A binder for this site has to deal with two kinds of chemistry at once. Met87, Trp88, Ile38 and Cys91 of the target offer greasy surface that favors carbon-rich side chains. Around them lie charges of both signs: Lys10, Lys12, Lys59, Lys61 and Arg65 on one side of the ledger, Glu15, Asp58, Asp79 and Asp82 on the other. A side chain that suits one of these residues may offend its neighbor.

The target is a DUF4911 domain-containing protein from Calditrichota, and the sequence shown may be only one domain of it. The binder is an antibody Fv, with a heavy chain (HC) and a light chain (LC), each numbered sequentially from its own first residue. All structures and rankings described here are computed, and nothing has been confirmed by experiment.

Target sequence: MQNLIKEMQKVKVYELEPQQLDDLLASAEIIFERDTLISGFIRILKYNNYFITQETTDKNKVVLRLYKSEEEARALVNDHLDTYDQMWDGCGCRVDYYA

Starting design: VH: EVQLVESGGGLVQPGGSLRLSCAASGFTLSDYFMHWVRQAPGKGLEWVASIYAKFSFTSYADSVKGRFTISADTSKNTAYLQMNSLRAEDTAVYYCARDKGDLPGDWYFAYWGQGTLVTVSS VL: DIQMTQSPSSLSASVGDRVTITCRASQSIGLNLAWYQQKPGKAPKLLIYSYNNLQSGVPSRFSGSRSGTDFTLTISSLQPEDFATYYCQQFRGLTATFGQGTKVEIK

Folding the sequences together gives this model.
Amino acid sequence: MQNLIKEMQKVKVYELEPQQLDDLLASAEIIFERDTLISGFIRILKYNNYFITQETTDKNKVVLRLYKSEEEARALVNDHLDTYDQMWDGCGCRVDYYA
Amino acid sequence: EVQLVESGGGLVQPGGSLRLSCAASGFTLSDYFMHWVRQAPGKGLEWVASIYAKFSFTSYADSVKGRFTISADTSKNTAYLQMNSLRAEDTAVYYCARDKGDLPGDWYFAYWGQGTLVTVSS
Amino acid sequence: DIQMTQSPSSLSASVGDRVTITCRASQSIGLNLAWYQQKPGKAPKLLIYSYNNLQSGVPSRFSGSRSGTDFTLTISSLQPEDFATYYCQQFRGLTATFGQGTKVEIK
């Protein structure tokens, strides 16, 4: 985990190898998780004083972002969820995915 | 190797119609947003329209809403832009593009065709 | 709609110079900004995504930075092949907007 955080501090968007996702989820506390129904799961992870946003796509890519505040991580996740919700509502698919 | 090839450009009178094609290879078109971006001669880039065929989702710039229709034929791995009621200000090179594909709504246009010229002139 | 204002509109510089191009968003776009290079007669090429991530194959002399809604593209040591027009581009709400471009001319 500490080496990963050092690498994430060098960039704003970090691509994790998909096979490393289970180890990541085991190494941190999941404080938010939602199935986007469009692009896989979106999560916020907590490790020490860091907050990590994690998104997994249906193409099995794992994208991470590092924040020092929960507020910043939640703001990013809410922005991305608004986009995913617009795509879901606009496609004419199931509009009751919360049911 | 990802490749995008535009075709269908040409000379057309104001009020006319034209259909552009973007033939894709090296990936399954319906798994990505596909985009049209245009550039008037000597001018900057302007996003026009996008489609995510898997979810039948389309989005348009305000300047073309009601006149242009983006579509896809997944069996031919090809996207289309139907342009109706053409105006002189629609004169541009039209590029087909695909984003990086990391996240559906993250529109970083990583792959571009070479463009097709549309000239709308009397 | 979100406006993207680039400056300068054009500049002239010598090989080896440090070049800085700025792009201002009319409202917050978070980190959702890309930089493109376009040479005459060619399609645009993605240089930087998510404001500071270098696209694969792009030389390390290119970098991006952000302060609020102000974004900067820097070329640390201008090379002859960097003669081109540069565009910023944002996306939000499944729409996209480009800046008007900055033409970089080599003296």
């Amino acid at each position: 985990m500490q080496n990963l955080i050092k690498e994430m501090q060098k960039v704003k968007v970090y691509e994790l190898e998909p096979q490393q996702l289970d180890d990541l989820l085991a190494s941190a506390e999941i404080i938010f998780e939602r199935d986007t129904l469009i692009s896989g799961f979106i999560r916020i992870l907590k490790y020490n004083n860091y907050f990590i946003t994690q998104e997994t796509t249906d193409k099995n890519k794992v994208v991470l972002r590092l924040y020092k505040s929960e507020e910043e991580a939640r703001a990013l996740v809410n922005d991305h969820l608004d986009t995913y919700d617009q795509m879901w509502d606009g496609c004419g698919c199931r509009v009751d995915y919360y049911a | 190797e990802v490749q995008l090839v535009e075709s269908g450009g040409g000379l057309v009178q104001p009020g006319g119609s034209l259909r552009l094609s973007c033939a894709a290879s090296g990936f399954t078109l319906s798994d990505y947003f596909m985009h049209w971006v245009r550039q008037a001669p000597g001018k900057g880039l302007e996003w026009v329209a996008s489609i995510y065929a898997k979810f039948s989702f389309t989005s348009y710039a305000d300047s073309v809403k009601g006149r242009f229709t983006i579509s896809a034929d997944t069996s031919k791995n090809t996207a289309y832009l139907q342009m109706n009621s053409l105006r002189a200000e629609d004169t541009a090179v039209y590029y087909c593009a695909r984003d990086k594909g990391d996240l559906p709504g993250d529109w970083y246009f990583a792959y571009w065709g070479q463009g097709t010229l549309v000239t709308v002139s009397s | 709609d979100i406006q993207m204002t680039q400056s300068p509109s054009s500049l002239s510089a010598s090989v080896g110079d440090r070049v800085t191009i700025t792009c201002r968003a009319s409202q917050s776009i978070g980190l959702n900004l890309a930089w493109y290079q376009q040479k005459p007669g060619k399609a645009p090429k993605l240089l930087i995504y998510s404001y500071n991530n270098l696209q694969s194959g792009v030389p390390s002399r290119f970098s991006g930075s952000r302060s609020g809604t102000d974004f900067t593209l820097t070329i640390s040591s201008l090379q002859p092949e960097d003669f081109a027009t540069y565009y910023c581009q944002q996306f939000r709400g499944l729409t996209a907007t480009f800046g008007q471009g900055t033409k970089v001319e080599i003296k």

In the starting model, HC Phe33, Tyr52, Phe55 and Phe57 cover the greasy surface, while HC Lys54, Asp102 and Asp106 form salt bridges with target Asp58, Lys61 and Arg65. The light chain reaches Lys12 and Val13 through CDR-L2, and Thr83, Gln86 and Met87 through LC Leu94. Each variant below is compared with the reference, meaning the best design so far.

## HC D102Y with LC N52H

This variant combines HC D102Y, in CDR-H3, with LC N52H, in CDR-L2. It ranks lower, and the reference stays as it is. In the reference, HC Asp102 forms a salt bridge with target Lys61 despite lying close to the like-charged Glu15, and LC Asn52 packs against Lys12. The model does not place the variant with confidence, so its new contacts cannot be read. Tyrosine cannot replace the negative charge facing Lys61, which may contribute, but the two substitutions are not separated.

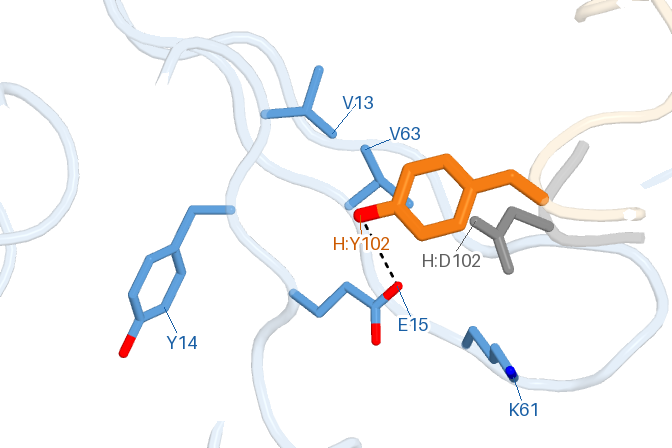
HC D102Y near target residues Val13, Tyr14, Glu15, Lys61 and Val63, with the old side chain in gray, the new one in orange and the target in blue. In every panel, a dashed line is a polar contact in that particular model; only those that persist from model to model count as bonds in the text.

## LC N52D with LC G93V

Here LC N52D, in CDR-L2, is paired with LC G93V, in CDR-L3. The variant ranks higher and becomes the reference. Where Asn52 only packs against target Lys12, Asp52 forms a salt bridge with it. Gly93 makes little contact with Gln86, whereas Val93 packs against it. Added charge pairing and added side-chain bulk are both plausible reasons, and the pair does not show which matters more.

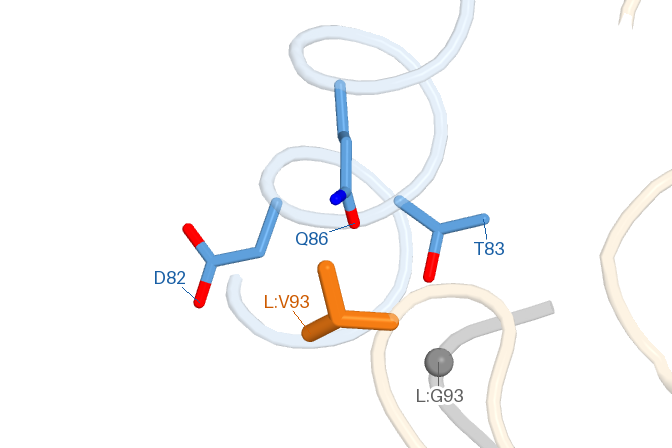
LC G93V beside target residues Asp82, Thr83 and Gln86.

## HC G105A

HC G105A adds a single methyl group in CDR-H3. The variant ranks higher, and alanine is carried forward. Gly105 scarcely meets target Thr83, while Ala105 packs against His80, Thr83 and Tyr84. Nearby, HC Leu103 gives up its packing on Thr57. The likely reason for the gain is the small nonpolar surface that glycine lacks.

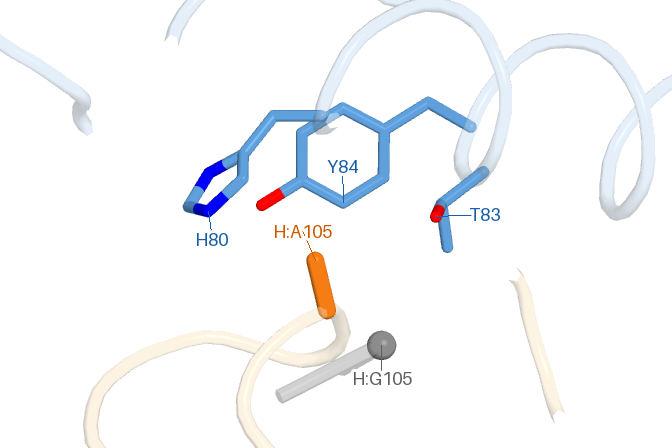
HC G105A facing target residues His80, Thr83 and Tyr84.

## LC L31I

LC L31I swaps one branched aliphatic side chain for another in CDR-L1. The variant ranks level with the reference, which keeps leucine. Leu31 sits at the margin of the interface, with only slight contact to target Tyr67; Ile31 touches Arg65 and Tyr67 just as lightly. With size and polarity nearly unchanged and so little contact on either side, a flat result is unsurprising.

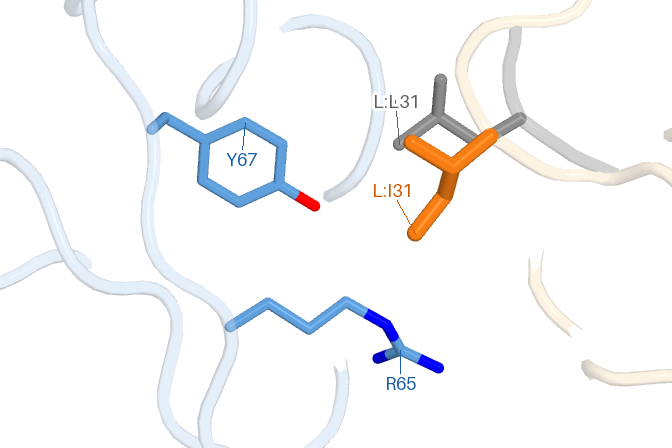
LC L31I near target residues Arg65 and Tyr67.

## HC Y32F with HC A105V

HC Y32F, in CDR-H1, removes a hydroxyl group, and HC A105V, in CDR-H3, enlarges the recently introduced alanine. Together they rank lower, so neither is kept. Phe32 still packs against target Lys59, as Tyr32 does, and Val105 still meets His80, Thr83 and Tyr84. HC Phe55 even gains Trp88 and HC Pro104 gains Ser39, though LC Val93 loses Asp82. These contacts do not account for the drop, nor do they show which substitution causes it.

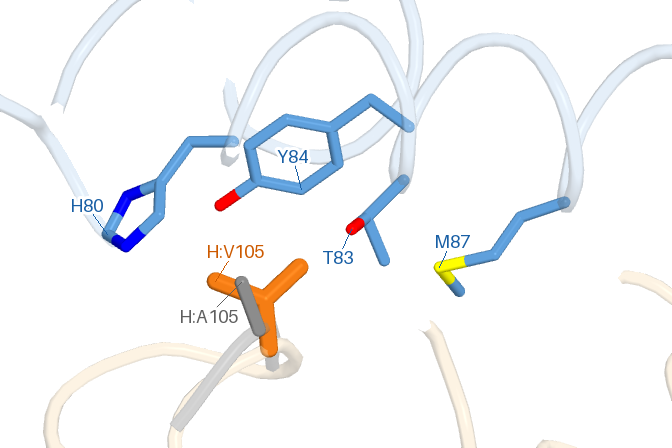
HC A105V beside target residues His80, Thr83, Tyr84 and Met87.

## HC F55P

HC F55P replaces an aromatic side chain in CDR-H2 with a compact ring. The variant ranks lower, and phenylalanine stays. Phe55 packs against target Ile38, Met87 and Cys91, and its backbone hydrogen-bonds to the backbone of Gly92. Pro55 keeps the packing partners and adds Trp88, but the backbone bond is gone, and so is the neighboring salt bridge between HC Lys54 and Asp58. Losing those polar links probably outweighs the extra neighbor.

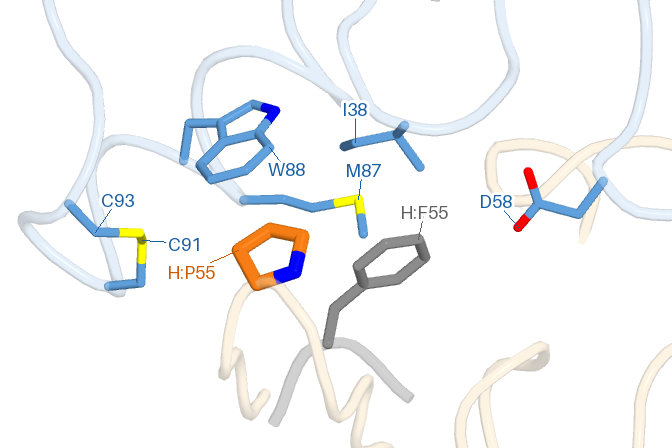
HC F55P among target residues Ile38, Asp58, Met87, Trp88, Cys91 and Cys93.

## LC L94P

LC L94P alters the CDR-L3 residue that faces the target's helical surface. The variant ranks lower, and leucine is retained. Leu94 packs against Thr83, Gln86 and Met87; Pro94 keeps only a glancing contact with Gln86. LC Val93 picks up Thr83 but lets go of Asp82. The likely cause is lost nonpolar packing, since proline's side chain is smaller than leucine's.

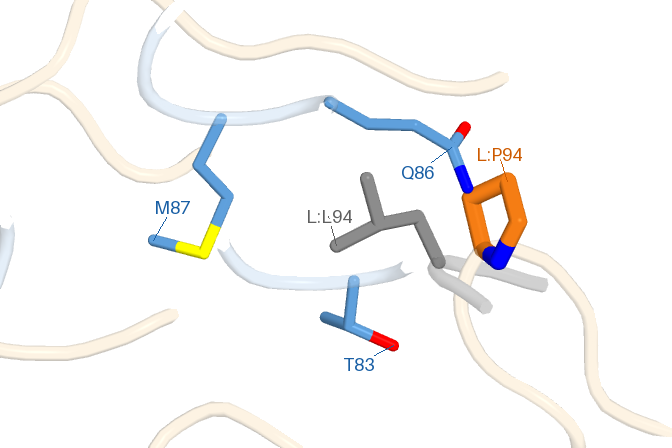
LC L94P facing target residues Thr83, Gln86 and Met87.

## LC N32Q with LC L94F

LC N32Q lengthens an amide side chain in CDR-L1, and LC L94F puts an aromatic ring in CDR-L3. This variant ranks far lower, and the reference is unchanged. On paper the contacts look good: Gln32 hydrogen-bonds to target His80, where Asn32 has only slight contact with Asp79, and Phe94 packs against the same Thr83, Gln86 and Met87 as Leu94. HC Leu103 and Pro104 also gain neighbors in Thr57 and Ser39. Nothing in these contacts explains so large a fall, and the pair leaves its source open.

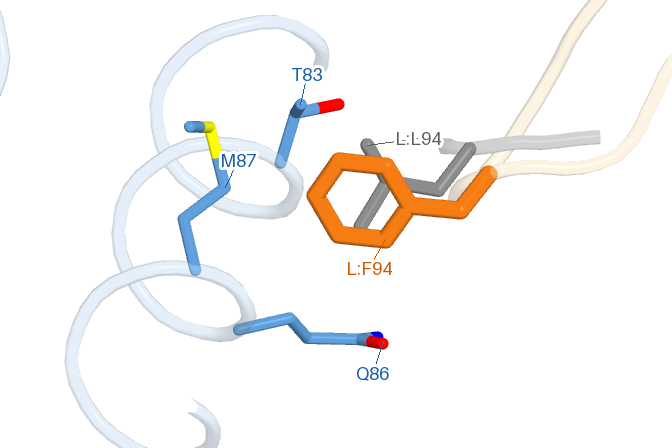
LC L94F against target residues Thr83, Gln86 and Met87.

## HC F33W, HC D106Y and LC L31P

Three substitutions arrive together: HC F33W in CDR-H1, HC D106Y in CDR-H3 and LC L31P in CDR-L1. The variant ranks lower, and none is carried forward. Trp33 packs against target Met87 much as Phe33 does. Asp106 forms a salt bridge with Arg65 and a hydrogen bond to His80; Tyr106 keeps the hydrogen bond but only packs against Arg65. Pro31 loses the slight contact Leu31 has with Tyr67. Elsewhere, the salt bridges from HC Lys54 to Asp58 and from HC Asp102 to Lys61 disappear. The loss of charge pairing is a reasonable explanation, though no single substitution can be blamed.

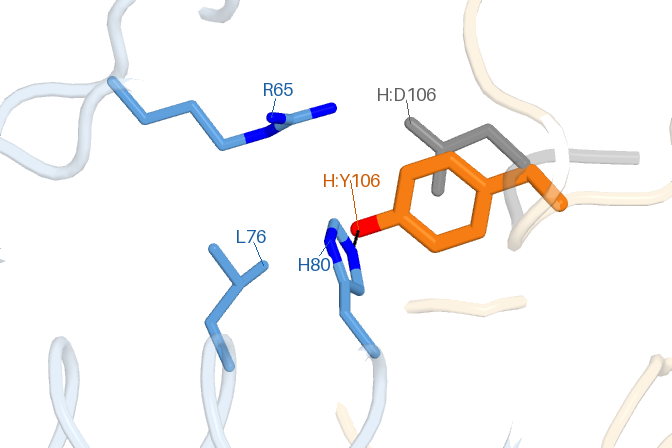
HC D106Y near target residues Arg65, Leu76 and His80.

## HC A105S

HC A105S adds a hydroxyl group to the CDR-H3 alanine. Tested alone, it ranks lower, and Ala105 remains. Ser105 keeps the packing against target His80, Thr83 and Tyr84 and gains a hydrogen bond to His80, while HC Leu103 regains Thr57. The contacts therefore do not explain the result. It is a useful caution: an extra hydrogen bond in a model does not guarantee a better predicted ranking.

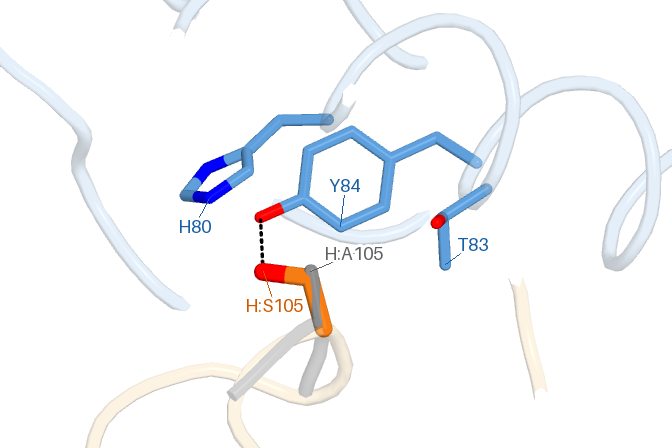
HC A105S beside target residues His80, Thr83 and Tyr84.

## LC G30N

LC G30N gives a bare position in CDR-L1 a polar side chain. The variant ranks higher and becomes the reference. Gly30 has no steady contact with the target. Asn30 hydrogen-bonds to Tyr67 and to the backbone of Glu72, and packs against Tyr67 and Leu76. LC Asn53 loses its packing on Lys12 and LC Leu94 loses Met87, but the new polar contacts probably more than compensate.

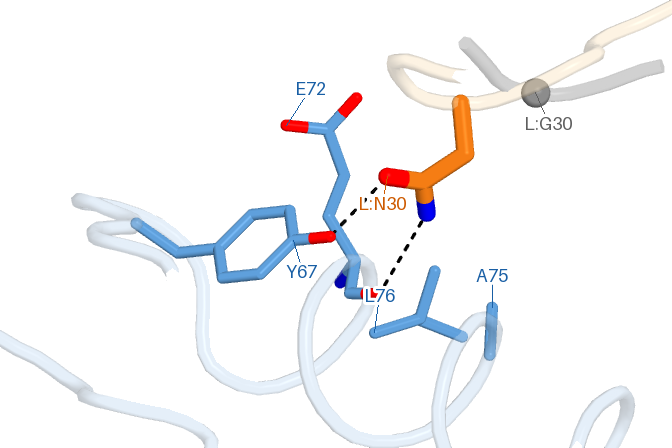
LC G30N with target residues Tyr67, Glu72, Ala75 and Leu76.

## LC Y51K

LC Y51K places a positive charge in CDR-L2. The variant ranks lower, and tyrosine stays. Tyr51 packs against target Lys12; Lys51 still touches it, but now as a like charge. LC Asn53 gains a hydrogen bond to the backbone of Lys12, while LC Asn30 loses its bonds to Tyr67 and Glu72. Charge repulsion at Lys12 is the likely problem.

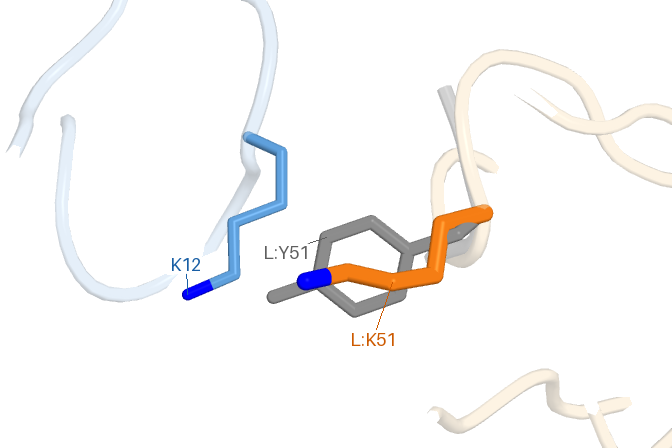
LC Y51K beside target residue Lys12.

## LC D52F

LC D52F trades a charged side chain in CDR-L2 for an aromatic one. The variant ranks about the same, and aspartate is kept. In the current reference model, Asp52 has only slight contact with target Lys10, Val11 and Lys12, whereas Phe52 packs against all three. LC Asn53 also gains a hydrogen bond to the backbone of Lys12, but HC Tyr52 loses one to Lys59. The greater packing may simply be offset by the loss of a negative charge among lysines.

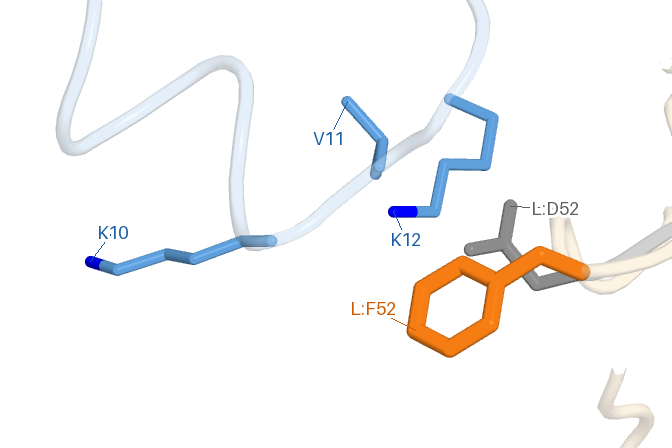
LC D52F near target residues Lys10, Val11 and Lys12.

## LC Y51R

LC Y51R tries the other long basic side chain at this CDR-L2 position. It too ranks lower, leaving Tyr51 in place. The packing of Tyr51 on target Lys12 gives way to a like-charge approach by Arg51. LC Ser50 now packs on Lys12, but LC Asn30 again loses its contacts with Tyr67 and Glu72. As with lysine, repulsion from Lys12 is the simplest explanation.

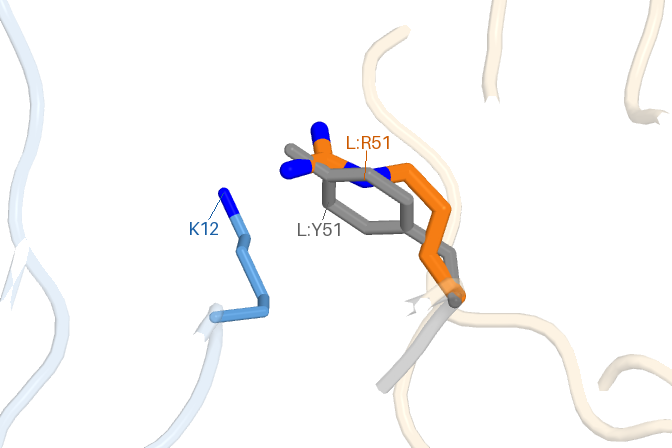
LC Y51R beside target residue Lys12.

## LC L31I, on the newer reference

LC L31I returns, now with Asn30 beside it in CDR-L1. This time the variant ranks higher, and isoleucine is carried forward. Leu31 already packs against target Arg65 and Tyr67 in this setting; Ile31 keeps both and adds Lys12. LC Asp52 and Asn53 also hydrogen-bond to the backbone of Lys12, while HC Tyr52 loses its bond to Lys59. The gain may come from this fuller contact around Lys12. The same substitution made no difference before Asn30 was present, so its predicted value depends on its surroundings.

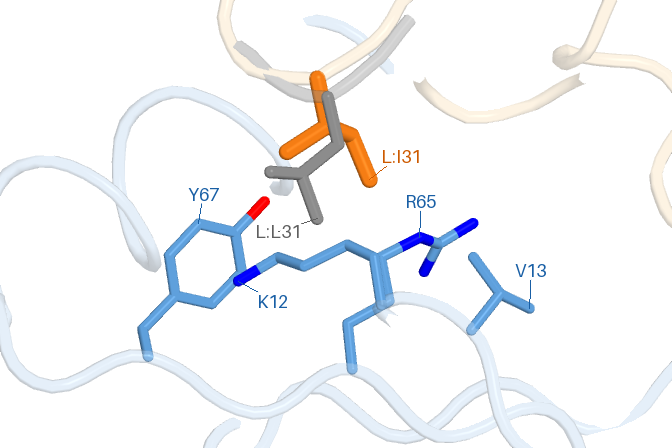
LC L31I among target residues Lys12, Val13, Arg65 and Tyr67.

## HC G101D, LC Y51I and LC R92K

This variant joins HC G101D in CDR-H3, LC Y51I in CDR-L2 and LC R92K in CDR-L3. It ranks higher, and all three substitutions enter the reference. Gly101 barely meets target Lys59, while Asp101 forms a salt bridge with Lys61, although Glu15 lies close by with the same charge. HC Lys100 now pairs with Glu15, and HC Asp31 exchanges a backbone hydrogen bond to Lys59 for a salt bridge. Ile51 still packs on Lys12, and Lys92 preserves Arg92's salt bridge with Asp79. The richer charge pairing is a likely contributor, but the three substitutions are not tested apart.

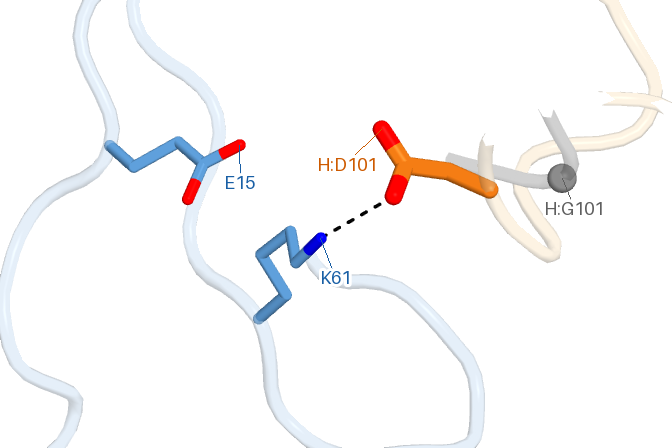
HC G101D between target residues Glu15 and Lys61.

## LC Y49K with LC L94V

LC Y49K changes a framework residue, and LC L94V shortens the side chain in CDR-L3. Together they rank lower, and the reference stands. Tyr49 has slight contact with target Val13 and Glu15; Lys49 has no steady contact. Leu94 packs against Thr83 and Gln86, but Val94 reaches only Thr83. The salt bridges from HC Asp31 to Lys59 and HC Lys100 to Glu15 also vanish. Reduced packing and charge pairing fit the decline, without dividing it between the two substitutions.

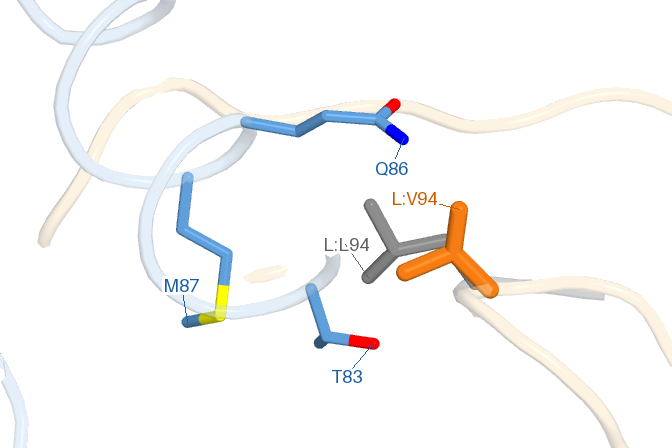
LC L94V near target residues Thr83, Gln86 and Met87.

## The best design

The best design is the variant that brings in HC G101D, LC Y51I and LC R92K. It also carries HC G105A and LC G30N, L31I, N52D and G93V. It ranks far higher than the starting design, and its modelled interface is confident.

Final design: VH: EVQLVESGGGLVQPGGSLRLSCAASGFTLSDYFMHWVRQAPGKGLEWVASIYAKFSFTSYADSVKGRFTISADTSKNTAYLQMNSLRAEDTAVYYCARDKDDLPADWYFAYWGQGTLVTVSS VL: DIQMTQSPSSLSASVGDRVTITCRASQSININLAWYQQKPGKAPKLLIYSIDNLQSGVPSRFSGSRSGTDFTLTISSLQPEDFATYYCQQFKVLTATFGQGTKVEIK

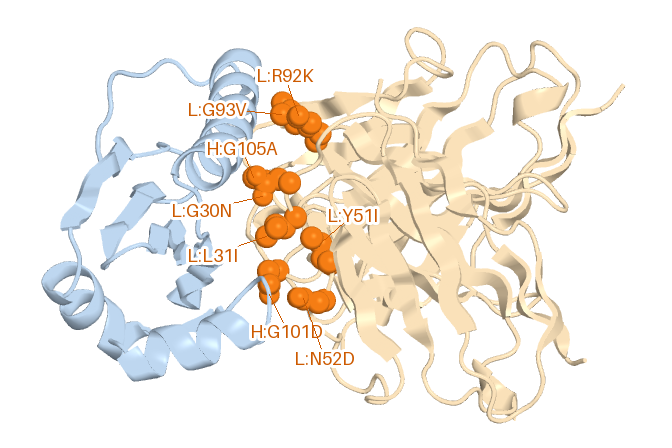
The whole final complex, with the target in pale blue, the binder in pale orange and the side chains that differ from the start as orange spheres.

## What this target wants from a binder

The predictions favor a nonpolar center ringed by matched charges. At the center, HC Phe33, Phe55 and Phe57 meet Met87 and its neighbors. Phenylalanine is clearly preferred to proline at HC 55; tryptophan at HC 33 appears only in a lower-ranking combination. LC 94 favors leucine: proline alone ranks lower, and phenylalanine and valine do so in company. HC 105 wants a small nonpolar side chain, with alanine ahead of both glycine and serine. Valine there is less certain, having been tried only in a pair.

At the rim, acids suit the target's basic residues: HC Asp31 for Lys59, HC Asp101 for Lys61 and HC Asp106 for Arg65. The support for aspartate at HC 101 and 106 comes from combined substitutions. HC Lys54 and LC Lys92 answer Asp58 and Asp79 in turn. Facing Lys12, LC 51 should be uncharged, since lysine and arginine each rank lower there; isoleucine is acceptable within a higher-ranking combination. LC 52 tolerates either aspartate or phenylalanine.

In CDR-L1, asparagine at LC 30 is favored for its polar contacts with Tyr67 and Glu72, and isoleucine at LC 31 helps once that asparagine is present. The main things to avoid are basic side chains against Lys12, proline at HC 55 or LC 94, and the assumption that one more modelled contact must mean stronger predicted binding.